Changing a minibinder against a Cellulomonas NYN domain-containing protein

The target is an NYN domain-containing protein from Cellulomonas.

Target sequence: MTTTDLLTAPPARRGRALHLVDLQNLVGSGSPTLQEAKATWAAYRALVQPGDLAVVACSHHAAPAVWFAVGTEARLLVRSGAGGADVALVDDVDLGHLVARFTWLVVASGDHAFVPLVETVRRAGVRTWQVTGAGRPAHALLRTAQVRSRLRATTAANLALAA

Starting binder: SRKEQRKAFAEEFKKLVKKLAEKNGVEELKELYDEADERFADLDMSQEGWEKLLVELFMKLFDILEKYEIDSDDEAEEFIEAIKEIDKKYDQ

Modelled complex:
């Protein structure tokens, strides 16, 4: 699992994916810098294929950095409070629309709040994929999702920072 | 208070847009400034309403920045740092 790269998704991934992204969780910071958010989003973007849709959520405090990093590349949500970003992502889902239009649900977060959603869409025949960034994922979420990957935090950006 | 924090945020957002408008000479950014000024006149709203308003204004900003290929990194970093200071003041 620790050697899982950005390309750990099945090579034959067919159909569209809906990505629910908690960028603060992927960065591992409640207060990311603009550059940290940009680097992490750049790494995550590699998982987004043509036809996919991405929704990115964050708390109010992180919104400026997260939003400037993501720009127009995703639907943006904000909700403050403990776990607010993850709840906002779950609440934004229209289950009927998701099942009708997507074959994959990707959860780029570790929060337990996603477990009921993942269980539900899995039963509806949607493939489920959890992506771990720097934040620690809940064990229940890891057990529920069918595919698991670790985002190598900005493979290209990590090399640039190390130089 | 929440209302004071929102007011401080709103002023920093308007400052950001004004600076970008003046630096780049883009009429749509001046129009966004005027819209933000009007919409921020009443800050007494639900947290959900506030957050939705912010998303709407930022998406308009990002559409304009993309349309005119404006590099806003320096201004964004200043804004982000100012917001961090505001948050420190009101999260005590």
């Amino acid at each position: 699992m620790t050697t899982t790269d950005l390309l750990t998704a099945p090579p034959a991934r067919r159909g569209r994916a809906l990505h629910l992204v908690d960028l603060q969780n992927l960065v591992g910071s409640g207060s990311p810098t603009l550059q940290e958010a940009k680097a992490t989003w750049a790494a995550y973007r590699a998982l987004v294929q043509p036809g996919d849709l991405a929704v990115v959520a964050c708390s109010h405090h992180a919104a400026p950095a997260v939003w400037f990093a993501v720009g127009t590349e995703a639907r943006l949500l904000v909700r403050s409070g403990a776990g607010g970003a993850d709840v906002a992502l779950v609440d934004d889902v229209d289950l009927g629309h998701l099942v009708a239009r997507f074959t994959w649900l990707v959860v780029a977060s570790g929060d337990h709040a996603f477990v009921p959603l993942v269980e539900t869409v899995r039963r509806a025949g949607v493939r489920t994929w959890q992506v771990t960034g720097a934040g620690r994922p809940a064990h229940a979420l890891l057990r529920t999702a069918q595919v698991r990957s670790r985002l190598r935090a900005t493979t290209a950006a990590n090399l640039a920072l190390a130089a | 208070s929440r209302k004071e924090q929102r007011k401080a945020f709103a002023e920093e957002f308007k400052k950001l847009v004004k600076k970008l408008a003046e630096k780049n000479g883009v009429e749509e950014l001046k129009e966004l400034y005027d819209e933000a000024d009007e919409r921020f006149a009443d800050l007494d709203m639900s947290q959900e309403g506030w957050e939705k308003l912010l998303v709407e204004l930022f998406m308009k900003l990002f559409d304009i920045l993309e349309k005119y290929e404006i590099d806003s990194d320096d201004e964004a970093e200043e804004f982000i740092e100012a917001i961090k200071e505001i948050d420190k003041k009101y999260d005590q």

All structures and binding outcomes here are computational predictions, and none has been measured.

Trial 1 makes Q5E+F79I in the starting design, our first parent, and predicted binding is reduced. Binder position 5, in helix 1, holds no lasting contact before or after. Phe79 in helix 4 rests against target Pro64, whereas isoleucine loses that contact, and the binder sits differently. Aromatic rings stack well on proline, so F79I is the likelier cause, though the changes are not separated.

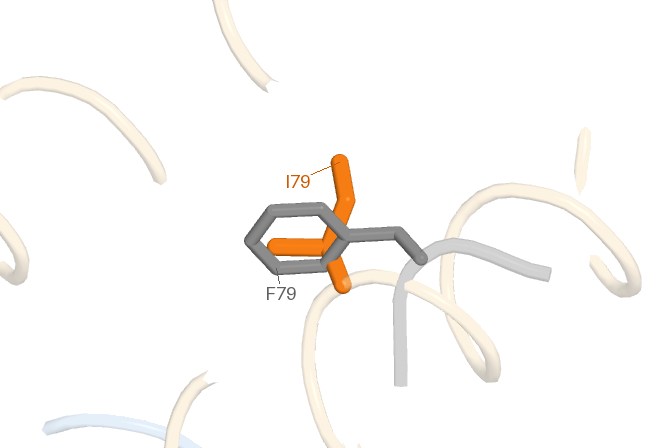
F79I, with the old binder laid onto the new pose, the old side chain gray and the new orange; target residues, blue in close-ups, are too distant to be drawn here. The close-ups each come from a single predicted structure, whose polar contacts are dashed; the text counts only contacts that most of the models share.

Trial 2, E51W+I80L, is much less likely to bind, by the model. Glu51 in binder helix 3 lies against target Val78 and hydrogen-bonds to Ser80; tryptophan trades both for target His60. Binder Leu80 meets the same target residues as isoleucine, Leu34, Pro64 and Ala65. Elsewhere, binder Leu61 and Ile83 lose their packing and Asp87 its hydrogen bond, suggesting a widely disturbed fit.

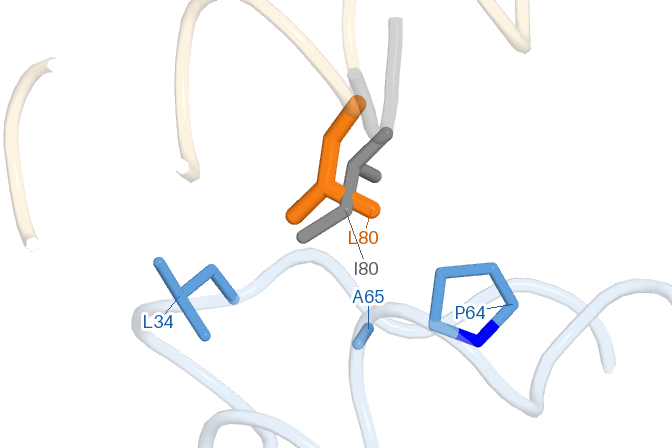
I80L with target Leu34, Pro64 and Ala65.

In trial 3, L65Q+A76Q reduces predicted binding. Binder position 65 still only grazes target Phe68, position 76 still sits against it, and binder Ile80 now reaches it too. The contacts do not explain the decline, although two polar amides may be poor company for a hydrophobic ring.

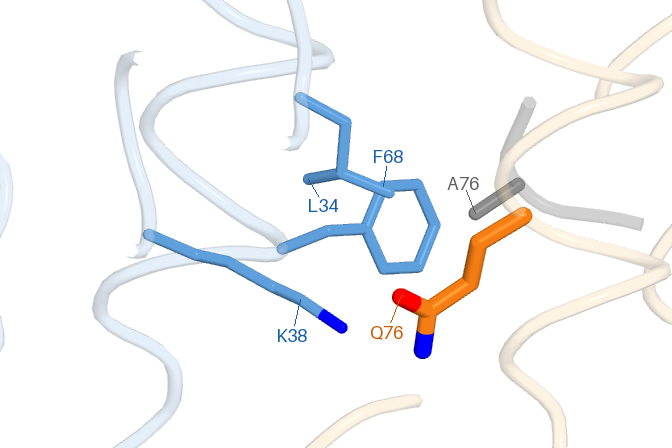
A76Q with target Leu34, Lys38 and Phe68.

Trial 4 tries L16F+F79R, and predicted binding is sharply reduced. In the parent, Leu16 reaches from helix 1 to target Phe68, and Phe79 covers target Pro64. The variant cannot be placed reliably, so I can only suspect crowding by the larger residue at 16, a charge ill-suited to proline at 79, or both.

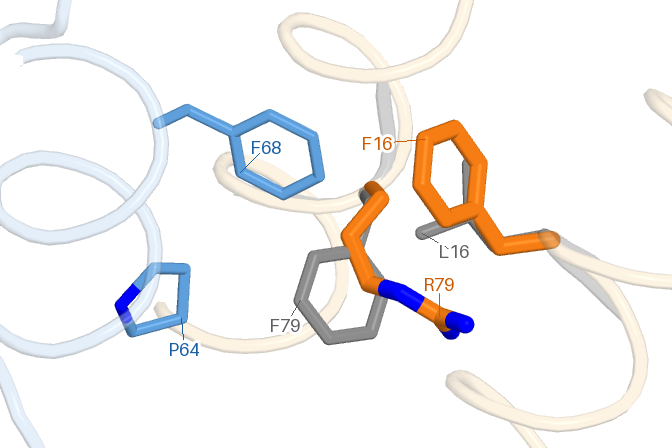
L16F+F79R with target Pro64 and Phe68.

With M59I+F62W in trial 5, the model makes binding far less likely. Both positions lie in binder helix 3. Met59 touches target Thr72 and Leu76, which the shorter isoleucine lets go. Phe62 spans target Trp67, Phe68, Gly71 and Leu76; tryptophan picks up Thr72 but drops Trp67 and Leu76. Binder Val55 gains target Val78, apparently too little to repay the lost hydrophobic packing.

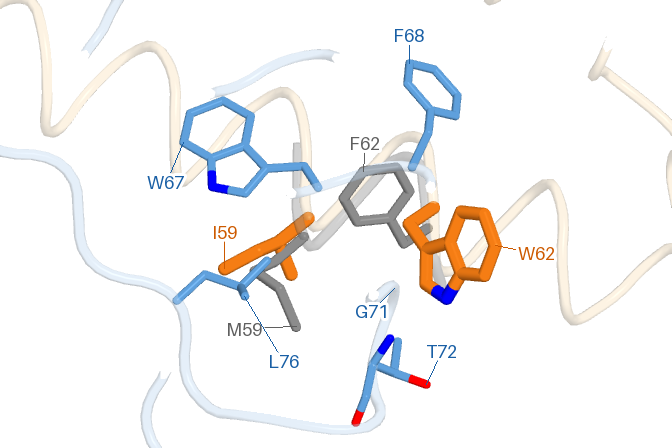
M59I+F62W with target Trp67, Phe68, Gly71, Thr72 and Leu76.

Trial 6 is the single change D87L, which greatly reduces predicted binding. Asp87, in binder helix 4, lies against target His61 and hydrogen-bonds to it. With leucine, the model finds no dependable arrangement of the complex. A hydrocarbon side chain cannot make that bond, so this spot probably needs a polar partner for the histidine.

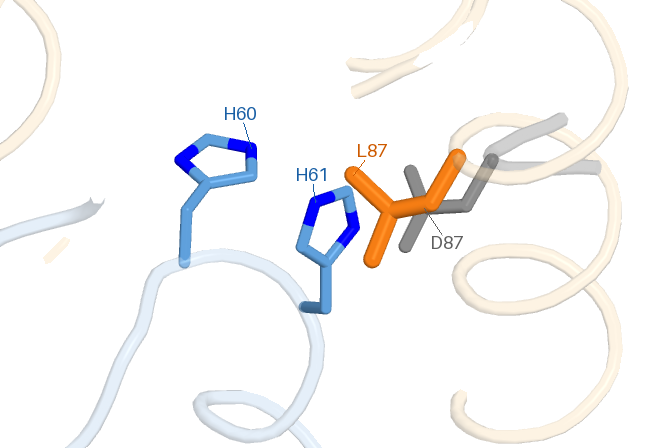
D87L, laid onto the parent's pose, with target His60 and His61.

Trial 7, L54F+E66D, is less likely to bind, by the model. Both helix 3 positions keep their partners: 54 stays against target Trp67, and 66 still hydrogen-bonds to target Thr72. However, binder Glu51 comes off target Val78, and binder Leu61 off target Phe68. A larger ring or a shorter acid may keep its own contact only by shifting the helix.

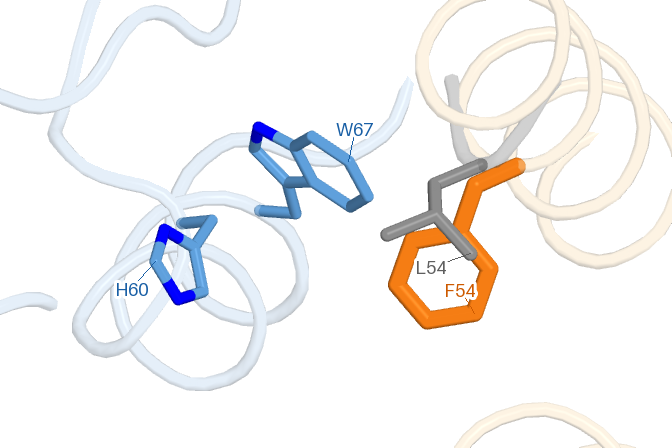
L54F with target His60 and Trp67.

In trial 8, A76Y alone leaves predicted binding much reduced. The parent's Ala76 sets just a methyl group against target Phe68, and the tyrosine variant has no trustworthy docked position. My reading is that helix 4 comes too close to the target here to admit a large, rigid ring.

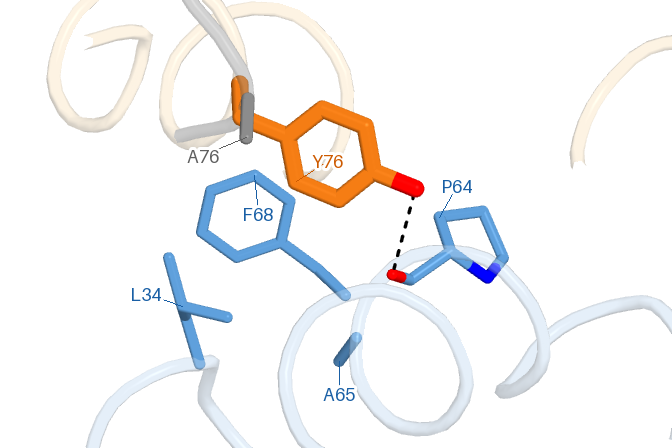
A76Y with target Leu34, Pro64, Ala65 and Phe68.

Trial 9 combines Q47K+I80D and reduces predicted binding. Binder position 47 only brushes target Ser80 in either form. At binder position 80, aspartate keeps target Pro64 and Ala65 but loses Leu34, while binder Leu61 slips off target Phe68. Burying a carboxylate in this nonpolar patch is plausibly the greater cost, though neither change is tested alone.

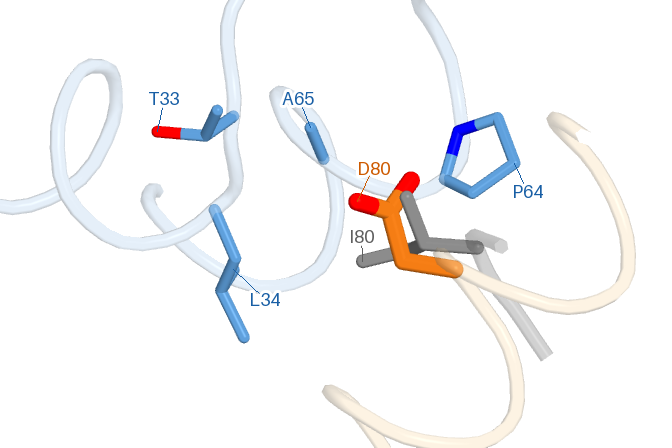
I80D with target Thr33, Leu34, Pro64 and Ala65.

Trial 10, I83R, makes binding less likely in the model. Ile83 in binder helix 4 leans on target Pro64. Arginine goes to target His60 instead, lying against it and hydrogen-bonding to both its side chain and its backbone. Such bonds compete with water, and here they seem worth less than the nonpolar contact they replace.

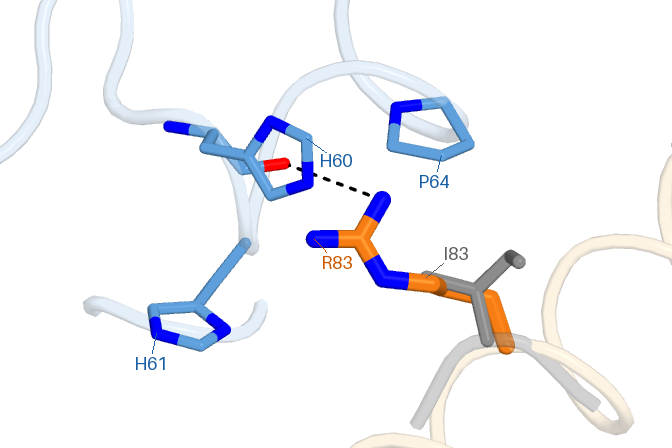
I83R with target His60, His61 and Pro64.

For trial 11, E51A+D87K, predicted binding is greatly reduced. The changes remove two binder acids, Glu51, which meets target Val78 and Ser80, and Asp87, which pairs with target His61. No reliable complex emerges. Neither new side chain can accept a hydrogen bond, and the result agrees with D87L in suggesting that the aspartate matters, although E51A may contribute.

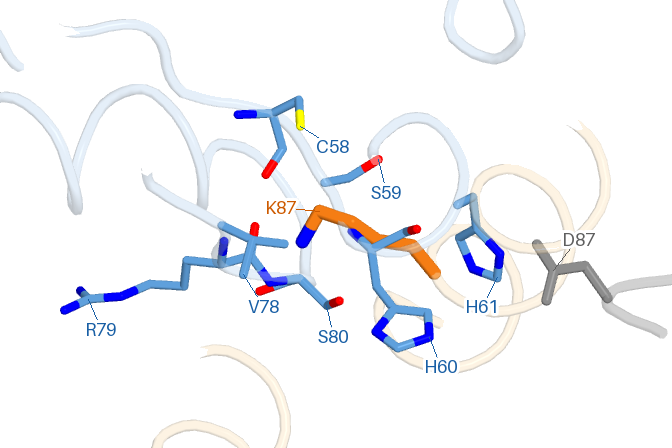
D87K, laid onto the parent's pose, with target residues including His60, His61, Val78 and Ser80.

Trial 12 makes A76I, and the design is far less likely to bind, by the model. Isoleucine keeps target Phe68 and adds Leu34, but binder Ile83 loses target Pro64, as if the extra bulk wedges helix 4 away. All three larger residues tried at 76 fare worse than alanine. The milder loss in the glutamine variant may reflect a flexible chain that can bend aside.

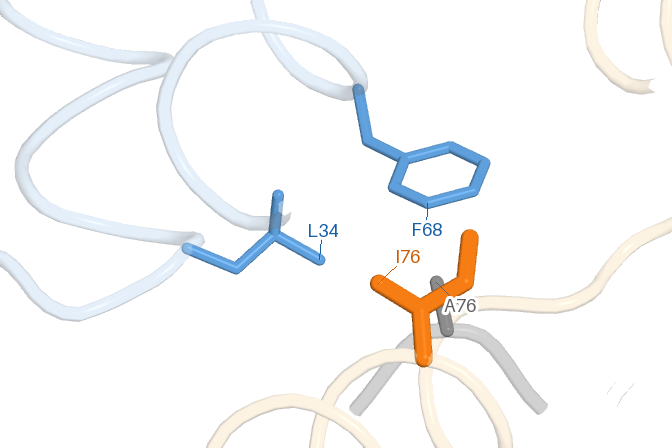
A76I with target Leu34 and Phe68.

In trial 13, F58Y+F79V strongly reduces predicted binding. The parent's Phe58 nestles against target Trp67 and Phe68, and its Phe79 against target Pro64; the variant's placement is too uncertain to read. A buried hydroxyl at 58 could be costly, as could the shorter reach of valine. Each replacement of Phe79 has come with a loss, but always alongside another change.

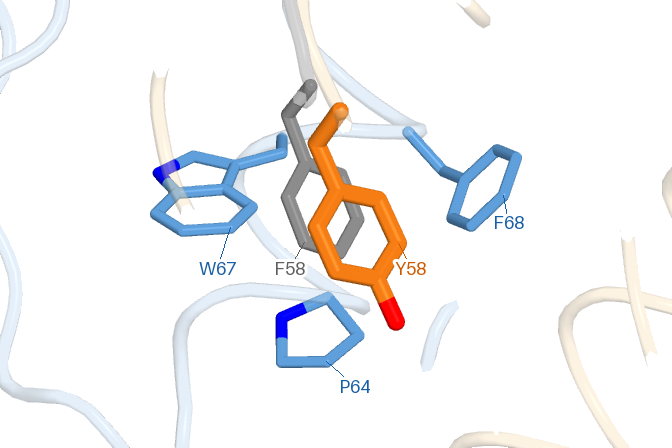
F58Y with target Pro64, Trp67 and Phe68.

Trial 14 makes K84E, and predicted binding is improved. Lys84 in binder helix 4 skims target Ser31 and Pro32, while glutamate holds no persistent contact, so the contacts offer no clear explanation. Reversing the charge might help the local electrostatics or the helix itself. This variant replaces the starting design as the parent.

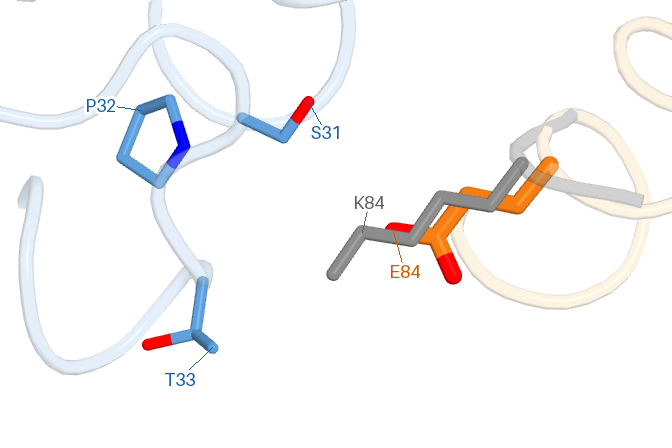
K84E with target Ser31, Pro32 and Thr33.

Trial 15 adds Q5Y+F9Y and is more likely to bind, by the model. Neither helix 1 position had a regular partner; now Tyr5 just reaches target His60, and Tyr9 target Pro64. Binder Glu77 also settles against target Leu34, while target His61 loses its packing with binder Asp87 and its hydrogen bond to binder Asp91. The tyrosine contacts are light, so the gain may come from a small reseating of the binder, and neither change can take the credit alone. Both join K84E in the parent.

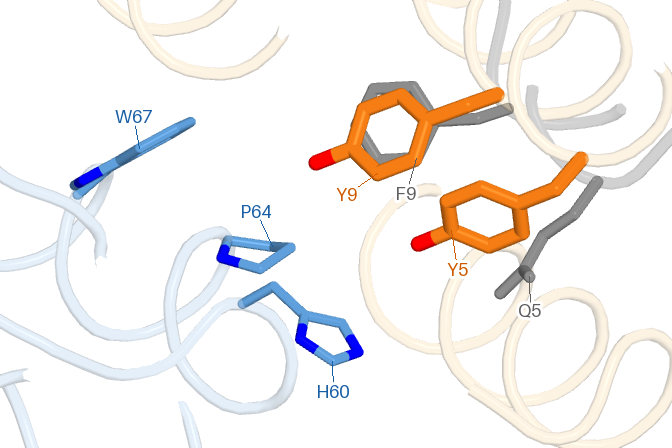
Q5Y+F9Y with target His60, Pro64 and Trp67.

Trial 16, V55E+F62L, reduces predicted binding relative to this parent. Binder Val55 sits against target Trp67, whereas glutamate only grazes Trp67 and Leu76. Leucine at binder position 62 retains target Trp67, Phe68 and Gly71 but falls short of Leu76. Both changes thin the hydrophobic cover, which probably accounts for the loss, and neither is kept.

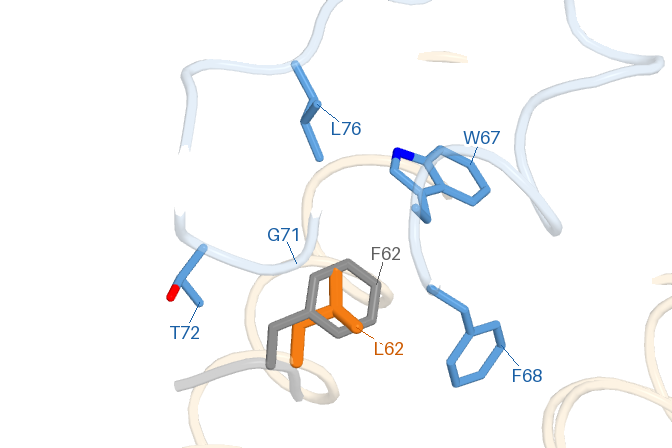
F62L with target Trp67, Phe68, Gly71, Thr72 and Leu76.

The best design overall comes from trial 15 and carries Q5Y+F9Y+K84E. By the model, it is far more likely to bind than the start, and its interface is predicted with confidence.

Final binder: SRKEYRKAYAEEFKKLVKKLAEKNGVEELKELYDEADERFADLDMSQEGWEKLLVELFMKLFDILEKYEIDSDDEAEEFIEAIEEIDKKYDQ

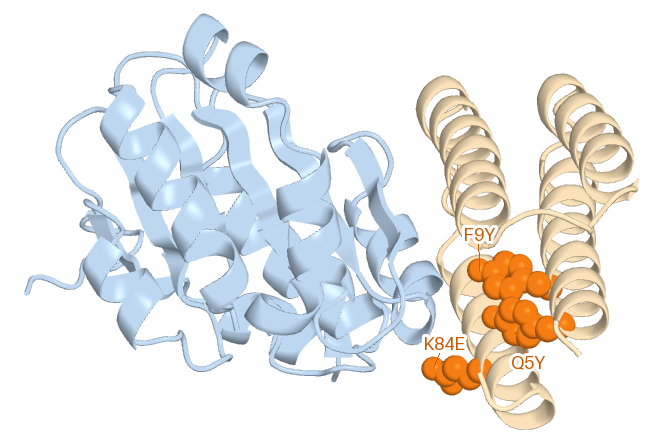
The whole final complex, with the target pale blue, the binder pale orange and the side chains of Q5Y+F9Y+K84E as orange spheres.

The predictions favor a closely fitted hydrophobic face over target Trp67 and Phe68. Binder Phe58 and Phe62 touch both rings, surrounded by Leu16, Leu54, Val55 and a small Ala76, while Met59 extends the cover to target Leu76. Next to this, target Pro64, with Leu34 and Ala65, appears to want nonpolar partners: a ring at binder position 79 and isoleucines at 80 and 83.

Around that center, the predictions favor acids. Binder Glu66 hydrogen-bonds to target Thr72, binder Asp73 forms a salt bridge with target Lys38, and binder Glu51 lies along target Val78. Binder Asp87 looks worth keeping, since both variants lacking it fare poorly, although in the final complex it is the backbone of binder Gln92 that bonds to target His61.

The model argues against bulk at binder position 76, against charged or polar groups on the hydrophobic face, and against resizing Phe62 or Phe79, with the caution that much of this evidence comes from paired changes. The predicted gains lie at the margins of the interface, with glutamate at 84 and the tyrosine pair at 5 and 9, and with the central side chains left as they are.